Scientist: Let's begin with the two chains. The target is the bifunctional protein PyrR from bacteria, which regulates pyrimidine genes and also has uracil phosphoribosyltransferase activity.
Target sequence: MTELPITPKDINEILNNLTSMLLETIQKWEDIVFIGIRSGGVLVAKKVVDLLEEKTGKTLLLGALDIALYRDDLSKMRFYPEVRSTDIPFSVDGKIVILVDDVINTGRSVRAAIDHIVDLGRPMRIYLMVLFDRGGREFPIQADYVGKQVELSDEKIIKIEASENSGSAFDVIISEVDR
Starting binder, a 94-residue minibinder: SEDEEDEEEEEEEARKEAEKMFAEMRKKLEEVRELLESGKFTKEEVEIAYSKFTRVAFDVYFHLKKNGLDDMMDELYELVDEAEELKELFKKLQ

Computed backbone of the complex, before any changes:
Amino acid sequence: MTELPITPKDINEILNNLTSMLLETIQKWEDIVFIGIRSGGVLVAKKVVDLLEEKTGKTLLLGALDIALYRDDLSKMRFYPEVRSTDIPFSVDGKIVILVDDVINTGRSVRAAIDHIVDLGRPMRIYLMVLFDRGGREFPIQADYVGKQVELSDEKIIKIEASENSGSAFDVIISEVDR
Amino acid sequence: SEDEEDEEEEEEEARKEAEKMFAEMRKKLEEVRELLESGKFTKEEVEIAYSKFTRVAFDVYFHLKKNGLDDMMDELYELVDEAEELKELFKKLQ
């Protein structure tokens, strides 16, 4: 159970713990790739990768699902819609994928992300890392690395945003469901 | 007023930071171009170079979105487009 609010110091501690869990369980970094789900997952993944690179001296690969670096301006369209290469600039074949999201609730987005990754190639294994687990699963999906378990009423939304504060990787925002 | 000066100063600093980030992004793009044009590369070297470019592109994207600098998004997309064109060009030469 997590006490709220979540401070920048708390966020840094959670990220260091996630990084430590990976260091304890990952033996070979050559076959590891990181893929973040949407902007929240990419923010978490990027920070964890930065910390891991500092500690291991290795260069790690990071990609994203559902971040649109493509332009949808019709006047400059040059590709068929199915060409998508800059968000995941590496092969997933034979890799151990660390799939990263900021918050897991029902598991729907994670299930969709797994399906997408399997469409891209044939990973050897997919592990799931989340910053927050708020419960409420609708699928038999559980993260292998959990930063913090949190309890929020169904009327609350938790999300993360990039922070300009040098003492924190991102801000955690809890708001009401619009209705 | 002081509130208007503070907001203007903050926006100016965000734009200056964005320019530095774009310079880094262009540097990574040139590193990819030079690697591919050398003709002496492994698959892993190309993946690392593109990943480094892409990570800087994520940094630019988040910075522009956080600071409401939508007028600078075209420059981001242009650099991403250049990276895609380089990749497609070298696929055809392989």
């Amino acid at each position: 159970m997590t006490e709220l609010p979540i401070t920048p110091k708390d966020i840094n501690e959670i990220l260091n713990n996630l990084t430590s869990m990976l260091l304890e369980t990952i033996q070979k970094w050559e076959d590891i790739v990181f893929i973040g789900i949407r902007s929240g997952g990419v923010l978490v993944a990027k920070k964890v990768v930065d910390l891991l690179e500092e500690k291991t001296g290795k260069t790690l690969l990071l990609g994203a699902l559902d971040i649109a670096l493509y332009r949808d301006d019709l006047s400059k369209m040059r590709f068929y819609p199915e060409v998508r290469s800059t968000d995941i600039p590496f092969s997933v074949d034979g890799k151990i994928v660390i799939l990263v999201d900021d918050v897991i609730n029902t598991g729907r987005s994670v299930r969709a992300a797994i399906d997408h990754i399997v469409d891209l190639g044939r990973p050897m294994r997919i592990y799931l890392m989340v910053l927050f687990d708020r419960g409420g699963r609708e699928f038999p999906i559980q993260a292998d690395y959990v930063g913090k378990q949190v309890e929020l009423s169904d009327e609350k939304i938790i999300k993360i945003e990039a922070s300009e504060n040098s003492g924190s990787a991102f801000d955690v925002i809890i708001s009401e469901v619009d209705r | 007023s002081e509130d208007e000066e503070d907001e203007e100063e903050e926006e100016e600093e965000a734009r200056k930071e964005a320019e530095k980030m774009f310079a880094e992004m262009r540097k990574k793009l040139e590193e990819v171009r030079e690697l591919l044009e050398s003709g002496k590369f492994t698959k892993e070297e190309v993946e690392i170079a593109y990943s480094k470019f892409t990570r800087v592109a994520f940094d630019v994207y988040f910075h522009l979105k956080k600071n409401g600098l939508d007028d600078m998004m075209d420059e981001l997309y242009e650099l991403v487009d250049e990276a895609e064109e380089l990749k497609e060009l070298f696929k055809k030469l392989q």
How does the starting design sit on the target?

Colleague: Mostly through its second helix, with the third helping at one edge. On helix 2, the binder's F58 and F62 lie against a greasy patch around the target's V42, with L43 and I67 nearby. R55 forms salt bridges with the target's D50 and E53, E47 and Y50 reach the loop at P89 and F90, and K66 pairs with E161. On helix 3, E84 meets S85 and T86, while D81 pairs with R71. All of this is computed: a structure prediction model's rating of the interface, not a laboratory assay, settles each verdict, so real binding remains unknown.

Scientist: Trial 1 is E to W at position 84, on helix 3. The glutamate packs against the target's S85 and T86 and hydrogen-bonds to both. What happens?

Colleague: The modelled interface deteriorates, so the parent stays as it is. The tryptophan gets no reliable placement. A likely reason is that a large aromatic ring replaces a charged side chain that suited these small polar residues.

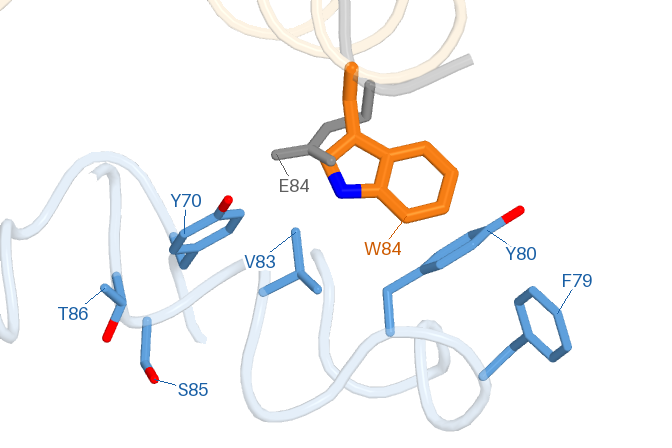
Close-up of E84W, old side chain gray, new one orange and target residues blue, including S85, T86 and Y80. Throughout, dashed lines are the polar contacts of just the one model drawn; the text counts only contacts that most of the models share.

Scientist: Trial 2 is A to M at position 57, on helix 2. The alanine only grazes the target's L69. Does a longer side chain find more to hold?

Colleague: No, predicted binding is reduced and the parent is kept. M57 makes only a marginal approach to the target's D87, and neighboring F58 loses its packing on L69. Perhaps the extra bulk disturbs a closely packed spot, since a nonpolar side chain gains little beside an aspartate.

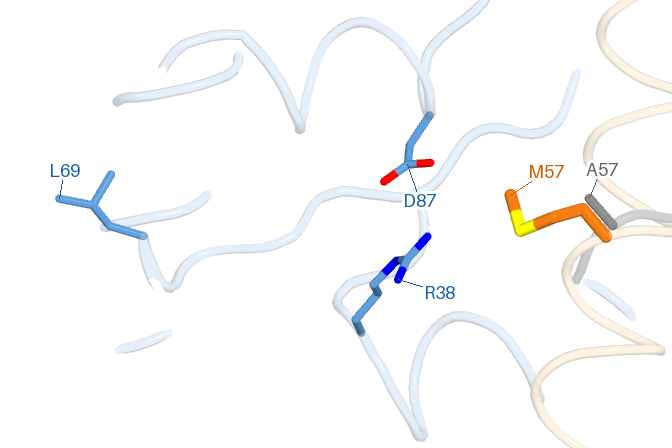
Close-up of A57M with the target's R38, L69 and D87.

Scientist: Trial 3 is F to L at position 62, toward the end of helix 2. The phenylalanine packs on the target's S39, V42, L43 and I67. Leucine is also hydrophobic, so is it enough?

Colleague: Apparently not. The modelled interface deteriorates sharply, and the model no longer places the binder with confidence. The parent stands. Leucine is smaller and lacks the aromatic ring, so it probably fills this greasy patch less well.

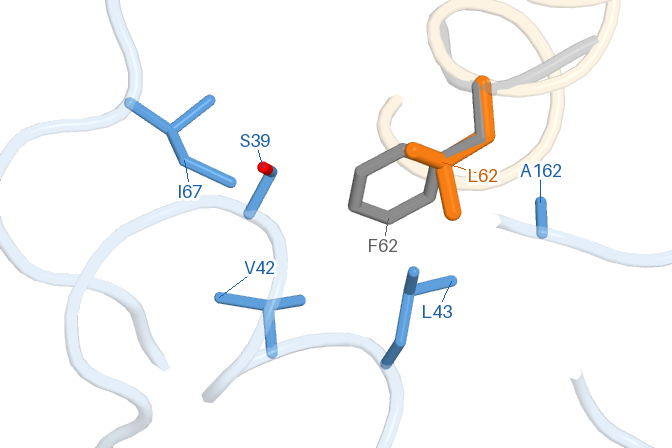
Close-up of F62L, laid onto the earlier design's pose, with the target's S39, V42, L43 and I67.

Scientist: Trial 4 makes four mutations to the same parent: K to R at position 43, R to K at position 55, F to L at position 62 and D to G at position 81. K43 is only marginally near the target's S91. R55 bridges to D50 and E53 and packs on L62, F62 covers the patch just described, and D81 pairs with R71.

Colleague: Predicted binding is strongly reduced, with no dependable pose, and the parent is unchanged. F62L alone gave a similarly large loss, so it may account for much of this one. The other three can't be judged from this combination.

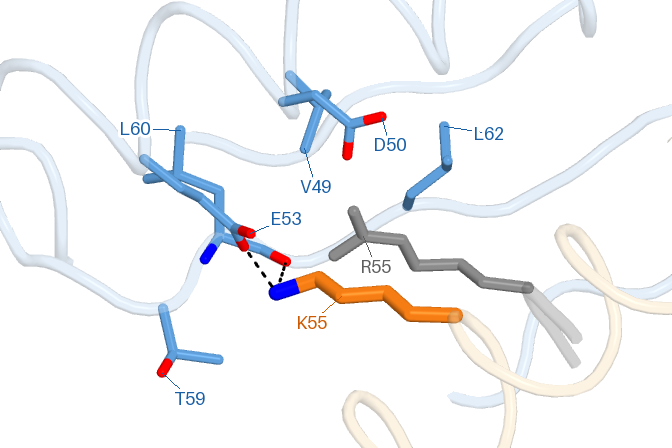
Close-up of R55K from the four-mutation variant, with the target's D50, E53, L60 and L62.

Scientist: Then trial 5 takes R to K at position 55 by itself. The arginine has its two salt bridges, to the target's D50 and E53, and its packing on L62.

Colleague: Here the modelled interface improves, and R55K is carried into the new parent. K55 gives up D50 but keeps the salt bridge with E53, packs on K46 and L62, and hydrogen-bonds to the backbone of L60. A few contacts elsewhere disappear, including F58 on L69. The shorter lysine perhaps fits this mixed site better, though the contacts alone don't prove it.

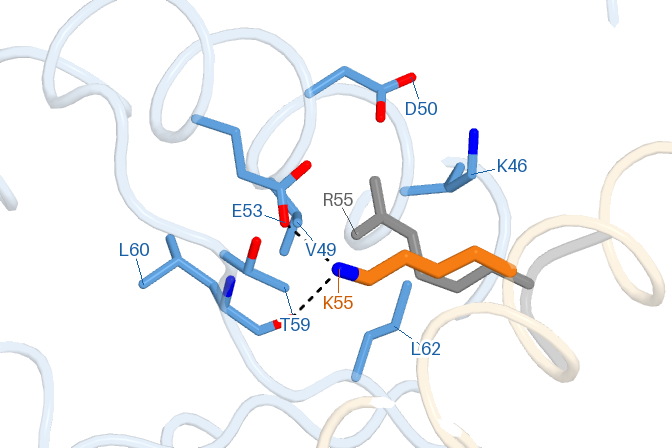
Close-up of R55K with the target's K46, E53, L60 and L62.

Scientist: Trial 6 changes four places in that parent: K to W at position 55, F to M at position 58, D to F at position 81 and A to S at position 83. K55 has the contacts you just gave. F58 packs on the target's V42, L62, G63 and A64, D81 hydrogen-bonds to Y80, and A83 has no steady contact.

Colleague: The modelled interface deteriorates badly, and no reliable pose remains. The parent carries on. K55W removes the positive charge that faced E53, a plausible cost, but nothing here separates it from the other three mutations.

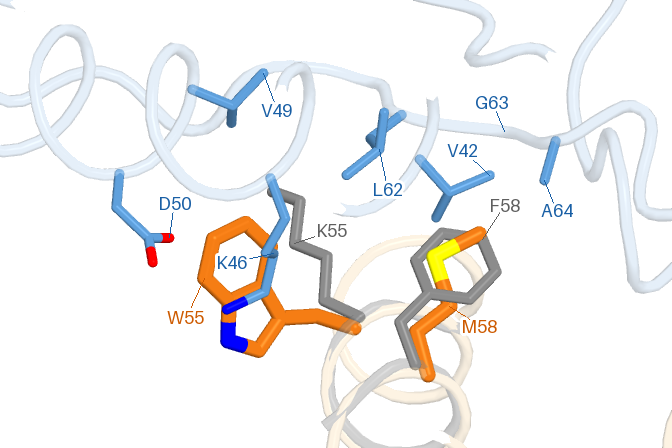
Close-up of K55W and F58M, laid onto the earlier design's pose, with the target's V42, K46, L62 and A64.

Scientist: Trial 7 is another set of four: E to K at position 47, K to R at position 55, F to Y at position 58 and K to V at position 87. E47 packs on the target's F90 and hydrogen-bonds to the backbone of S91. K55 and F58 are as before, and K87 packs on S85.

Colleague: Predicted binding is greatly reduced, again without a trustworthy pose, so the parent is retained. K55R only restores the starting residue, which had a settled pose, so it probably isn't the whole cause. The shares of the other three stay open.

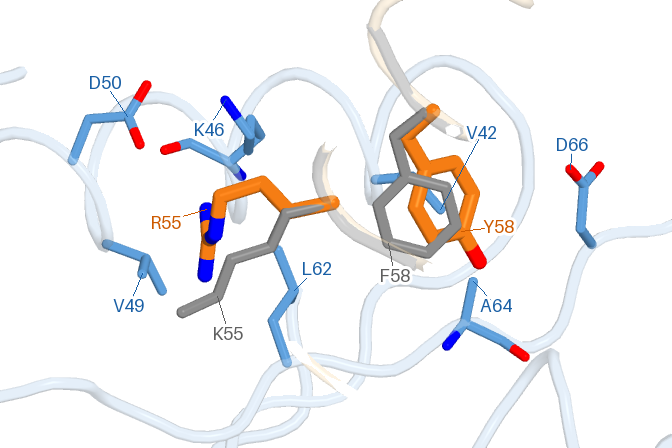
Close-up of K55R and F58Y, laid onto the earlier design's pose, with the target's V42, K46, D50 and L62.

Scientist: Trial 8 is S to G at position 51, on helix 2. The serine packs on the target's L61 and hydrogen-bonds to the backbone of L62. Is such a small residue worth keeping?

Colleague: The predictions say so: the modelled interface deteriorates, and the parent is kept. G51 has no steady contact, and E47 also loses its hydrogen bond to the backbone of S91. Glycine has no side chain to replace serine's contacts, which likely explains the loss.

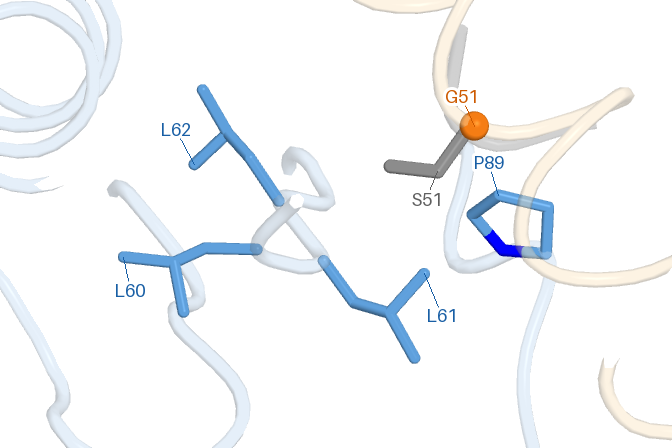
Close-up of S51G with the target's L60, L61, L62 and P89.

Scientist: Trial 9 combines T to V at position 54, F to Y at position 58, Y to Q at position 61 and D to T at position 74. T54 has marginal contacts with the target's L62, T86, D87 and P89. F58 packs on V42, L62, G63 and A64, Y61 grazes S39 and A68, and D74 touches nothing steadily.

Colleague: Predicted binding is much reduced, and the parent remains. Y58 keeps only its packing on V42, Q61 has no steady contact, V54 stays marginal and T74 contacts nothing. E84 also comes near D87, a like charge. The weaker hold at position 58 fits the loss, but the four mutations can't be separated.

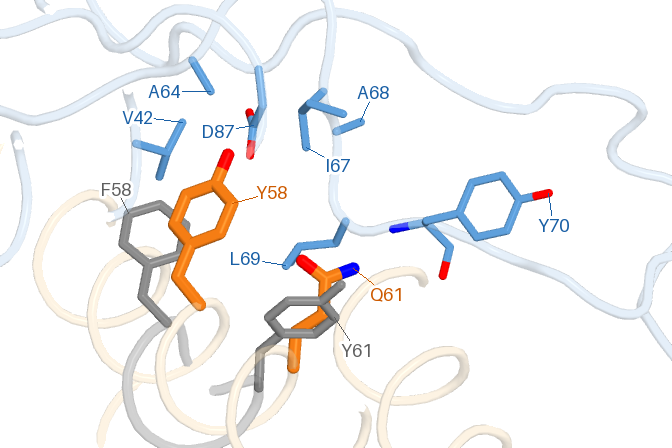
Close-up of F58Y and Y61Q with the target's V42, A64, A68 and L69.

Scientist: Trial 10 is a charge reversal, E to R at position 47. The glutamate still packs on the target's F90 and hydrogen-bonds to the backbone of S91.

Colleague: The modelled interface deteriorates severely, and the arginine has no reliable placement. The parent doesn't change. The reversed charge and longer side chain probably suit this loop poorly.

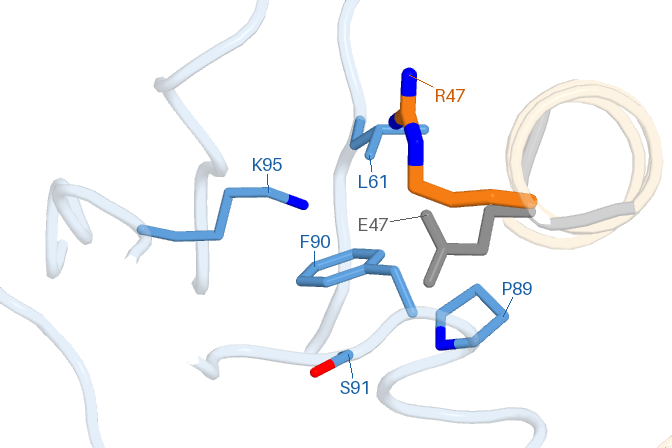
Close-up of E47R, laid onto the earlier design's pose, with the target's P89, F90, S91 and K95.

Scientist: Trial 11 is Y to E at position 61, on helix 2. The tyrosine only brushes the target's S39 and A68. What does an acid do there?

Colleague: Predicted binding is improved, and Y61E joins R55K in the parent. E61 forms a salt bridge with the target's R38, while F58 loses its packing on G63. Pairing opposite charges is the likely benefit.

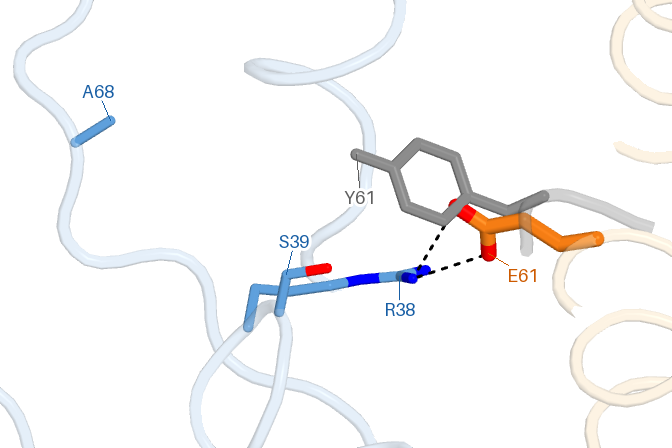
Close-up of Y61E with the target's R38, S39 and A68.

Scientist: Trial 12 goes to helix 1: K to E at position 20. The lysine has no steady contact with the target.

Colleague: Predicted binding is essentially unchanged, and the mutation isn't carried forward. E20 touches nothing either. On helix 3, V80 gains packing on the target's V83 while D81 loses a salt bridge with R84. A position this far from the interface would be expected to matter little.

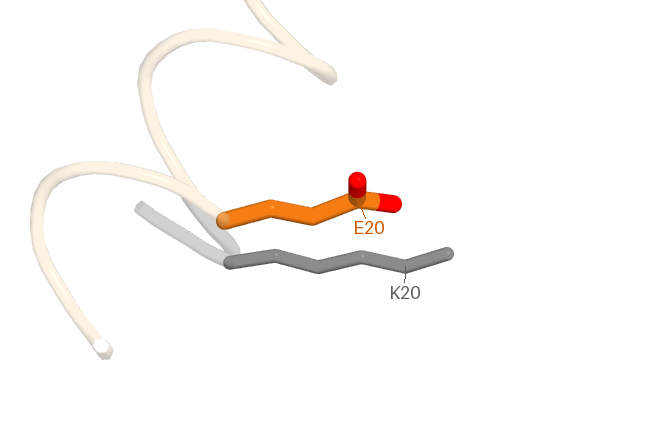
Close-up of K20E, with no target residue close enough to be drawn.

Scientist: Trial 13 is F to E at position 58. In this parent the phenylalanine packs on the target's V42, L62 and A64.

Colleague: The modelled interface deteriorates heavily and the pose is no longer dependable. The parent holds. A charged side chain is a poor match for that nonpolar surface, which is the probable reason.

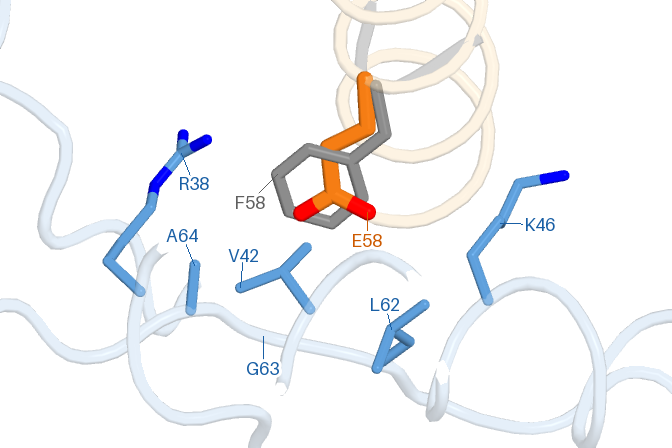
Close-up of F58E, laid onto the earlier design's pose, with the target's V42, K46, L62 and A64.

Scientist: Trial 14 brings together E to K at position 47, K to I at position 55, F to Y at position 58 and E to D at position 61. All four parent residues are in contact: E47 with the target's F90 and S91, K55 with K46, E53, L60 and L62, F58 with V42, L62 and A64, and E61 with R38.

Colleague: Predicted binding falls steeply, no confident arrangement survives, and the parent stays. E47K reverses the same charge as E47R did, so it may contribute. Beyond that, the set can't be untangled.

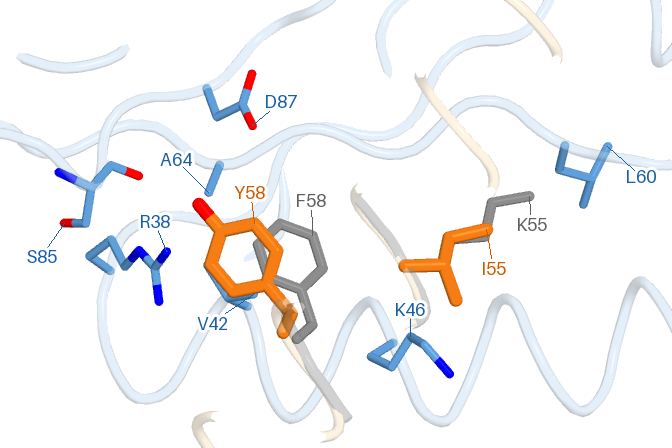
Close-up of K55I and F58Y, laid onto the earlier design's pose, with the target's V42, K46, L60 and A64.

Scientist: Trial 15 is Y to L at position 50, on helix 2. The tyrosine packs on the target's P89.

Colleague: The modelled interface improves, so Y50L enters the parent. L50 still packs on P89, and Y77 on helix 3 gains packing on V83. Leucine's nonpolar side chain suits a proline, but the contacts don't really explain why it beats tyrosine.

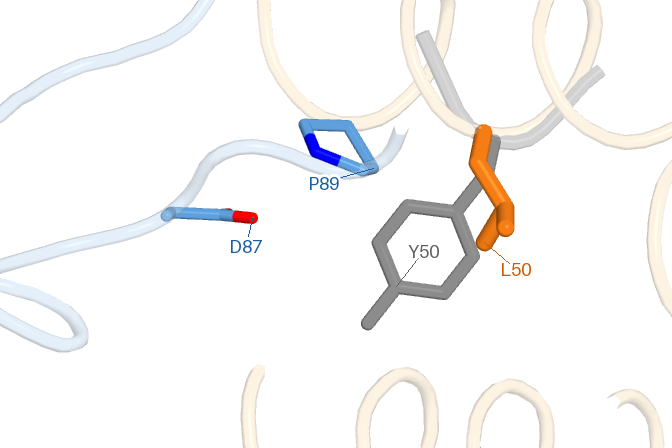
Close-up of Y50L with the target's D87 and P89.

Scientist: Trial 16 has I to S at position 48, F to Y at position 58, E to V at position 61 and V to R at position 80. I48 packs on the target's T59, and F58 on V42, L62, G63 and A64. E61 bridges to R38 and packs on V83, and V80 packs on V83 and R84.

Colleague: Predicted binding is drastically reduced, and the parent is kept. The binder is modelled in a different pose: Y58 packs on I88 and L120, V61 on D119 and L120, and R80 on G121, while S48 has no steady contact. E61V removes the charge that paired with R38, which may help loosen the original pose, but no single mutation can be blamed.

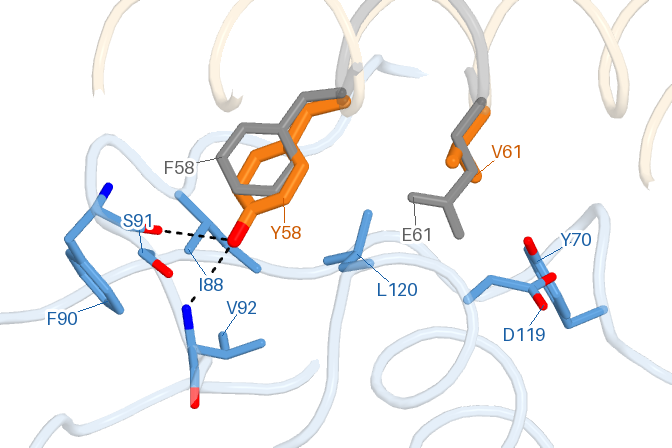
Close-up of F58Y and E61V, with the old binder laid onto the new pose, and the target's I88, F90, D119 and L120.

Scientist: Trial 17 makes F to I at position 58, M to F at position 73, D to E at position 74 and V to K at position 80. F58 and V80 have the contacts I just listed, while M73 and D74 have none that are steady.

Colleague: Predicted binding is improved, and all four mutations are carried forward. I58 packs on the target's V42, K46 and L62. K80 is only marginally near S85, and F73 and E74 still touch nothing. Elsewhere, T54 packs on D87 and F62 on A162, though K65 now sits near R38, a like charge. Isoleucine keeps position 58 nonpolar, which fits, but the gain belongs to the set.

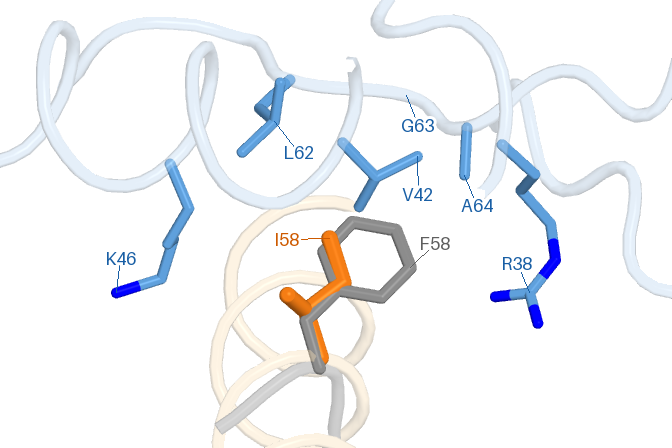
Close-up of F58I with the target's R38, V42, K46 and L62.

Scientist: So which design is the overall best?

Colleague: This latest parent, with R55K, Y61E, Y50L, F58I, M73F, D74E and V80K. Its modelled interface is far better than the starting design's, and its pose is predicted with confidence.
Final binder: SEDEEDEEEEEEEARKEAEKMFAEMRKKLEEVRELLESGKFTKEEVEIALSKFTKVAIDVEFHLKKNGLDDMFEELYELKDEAEELKELFKKLQ

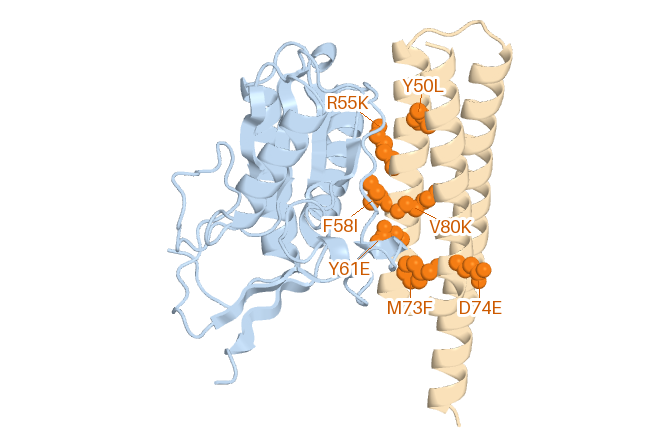
The whole final complex, target pale blue and binder pale orange, with side chains that differ from the start as orange spheres.

Scientist: What does this target want from a binder?

Colleague: The predictions favor a helix whose nonpolar face meets the target's V42, L43 and L62, with charges placed around it. Position 62 wants phenylalanine; leucine alone costs a lot. Position 58 wants a nonpolar side chain: phenylalanine and isoleucine both appear in good designs, and glutamate alone fails badly. Tyrosine there appears only in losing combinations, so it's suspect rather than condemned.

Scientist: And the polar positions?

Colleague: Position 47 favors glutamate beside F90 and S91, and arginine is strongly disfavored. Position 51 favors serine over glycine. Position 55 favors lysine over arginine, near E53 and L60. Position 61 favors glutamate, opposite R38, over tyrosine. At position 84, glutamate is preferred to tryptophan, although in the final model it sits near D87, a like charge. Position 50 favors leucine against P89, and position 57 prefers small alanine to methionine.

Scientist: What should a designer avoid?

Colleague: Putting charge into the greasy patch, reversing the charge at position 47, or adding bulk where there's little to pack against. Position 20 seems free to vary. The changes at positions 73, 74 and 80 were only tried in combinations, so their separate value is unknown.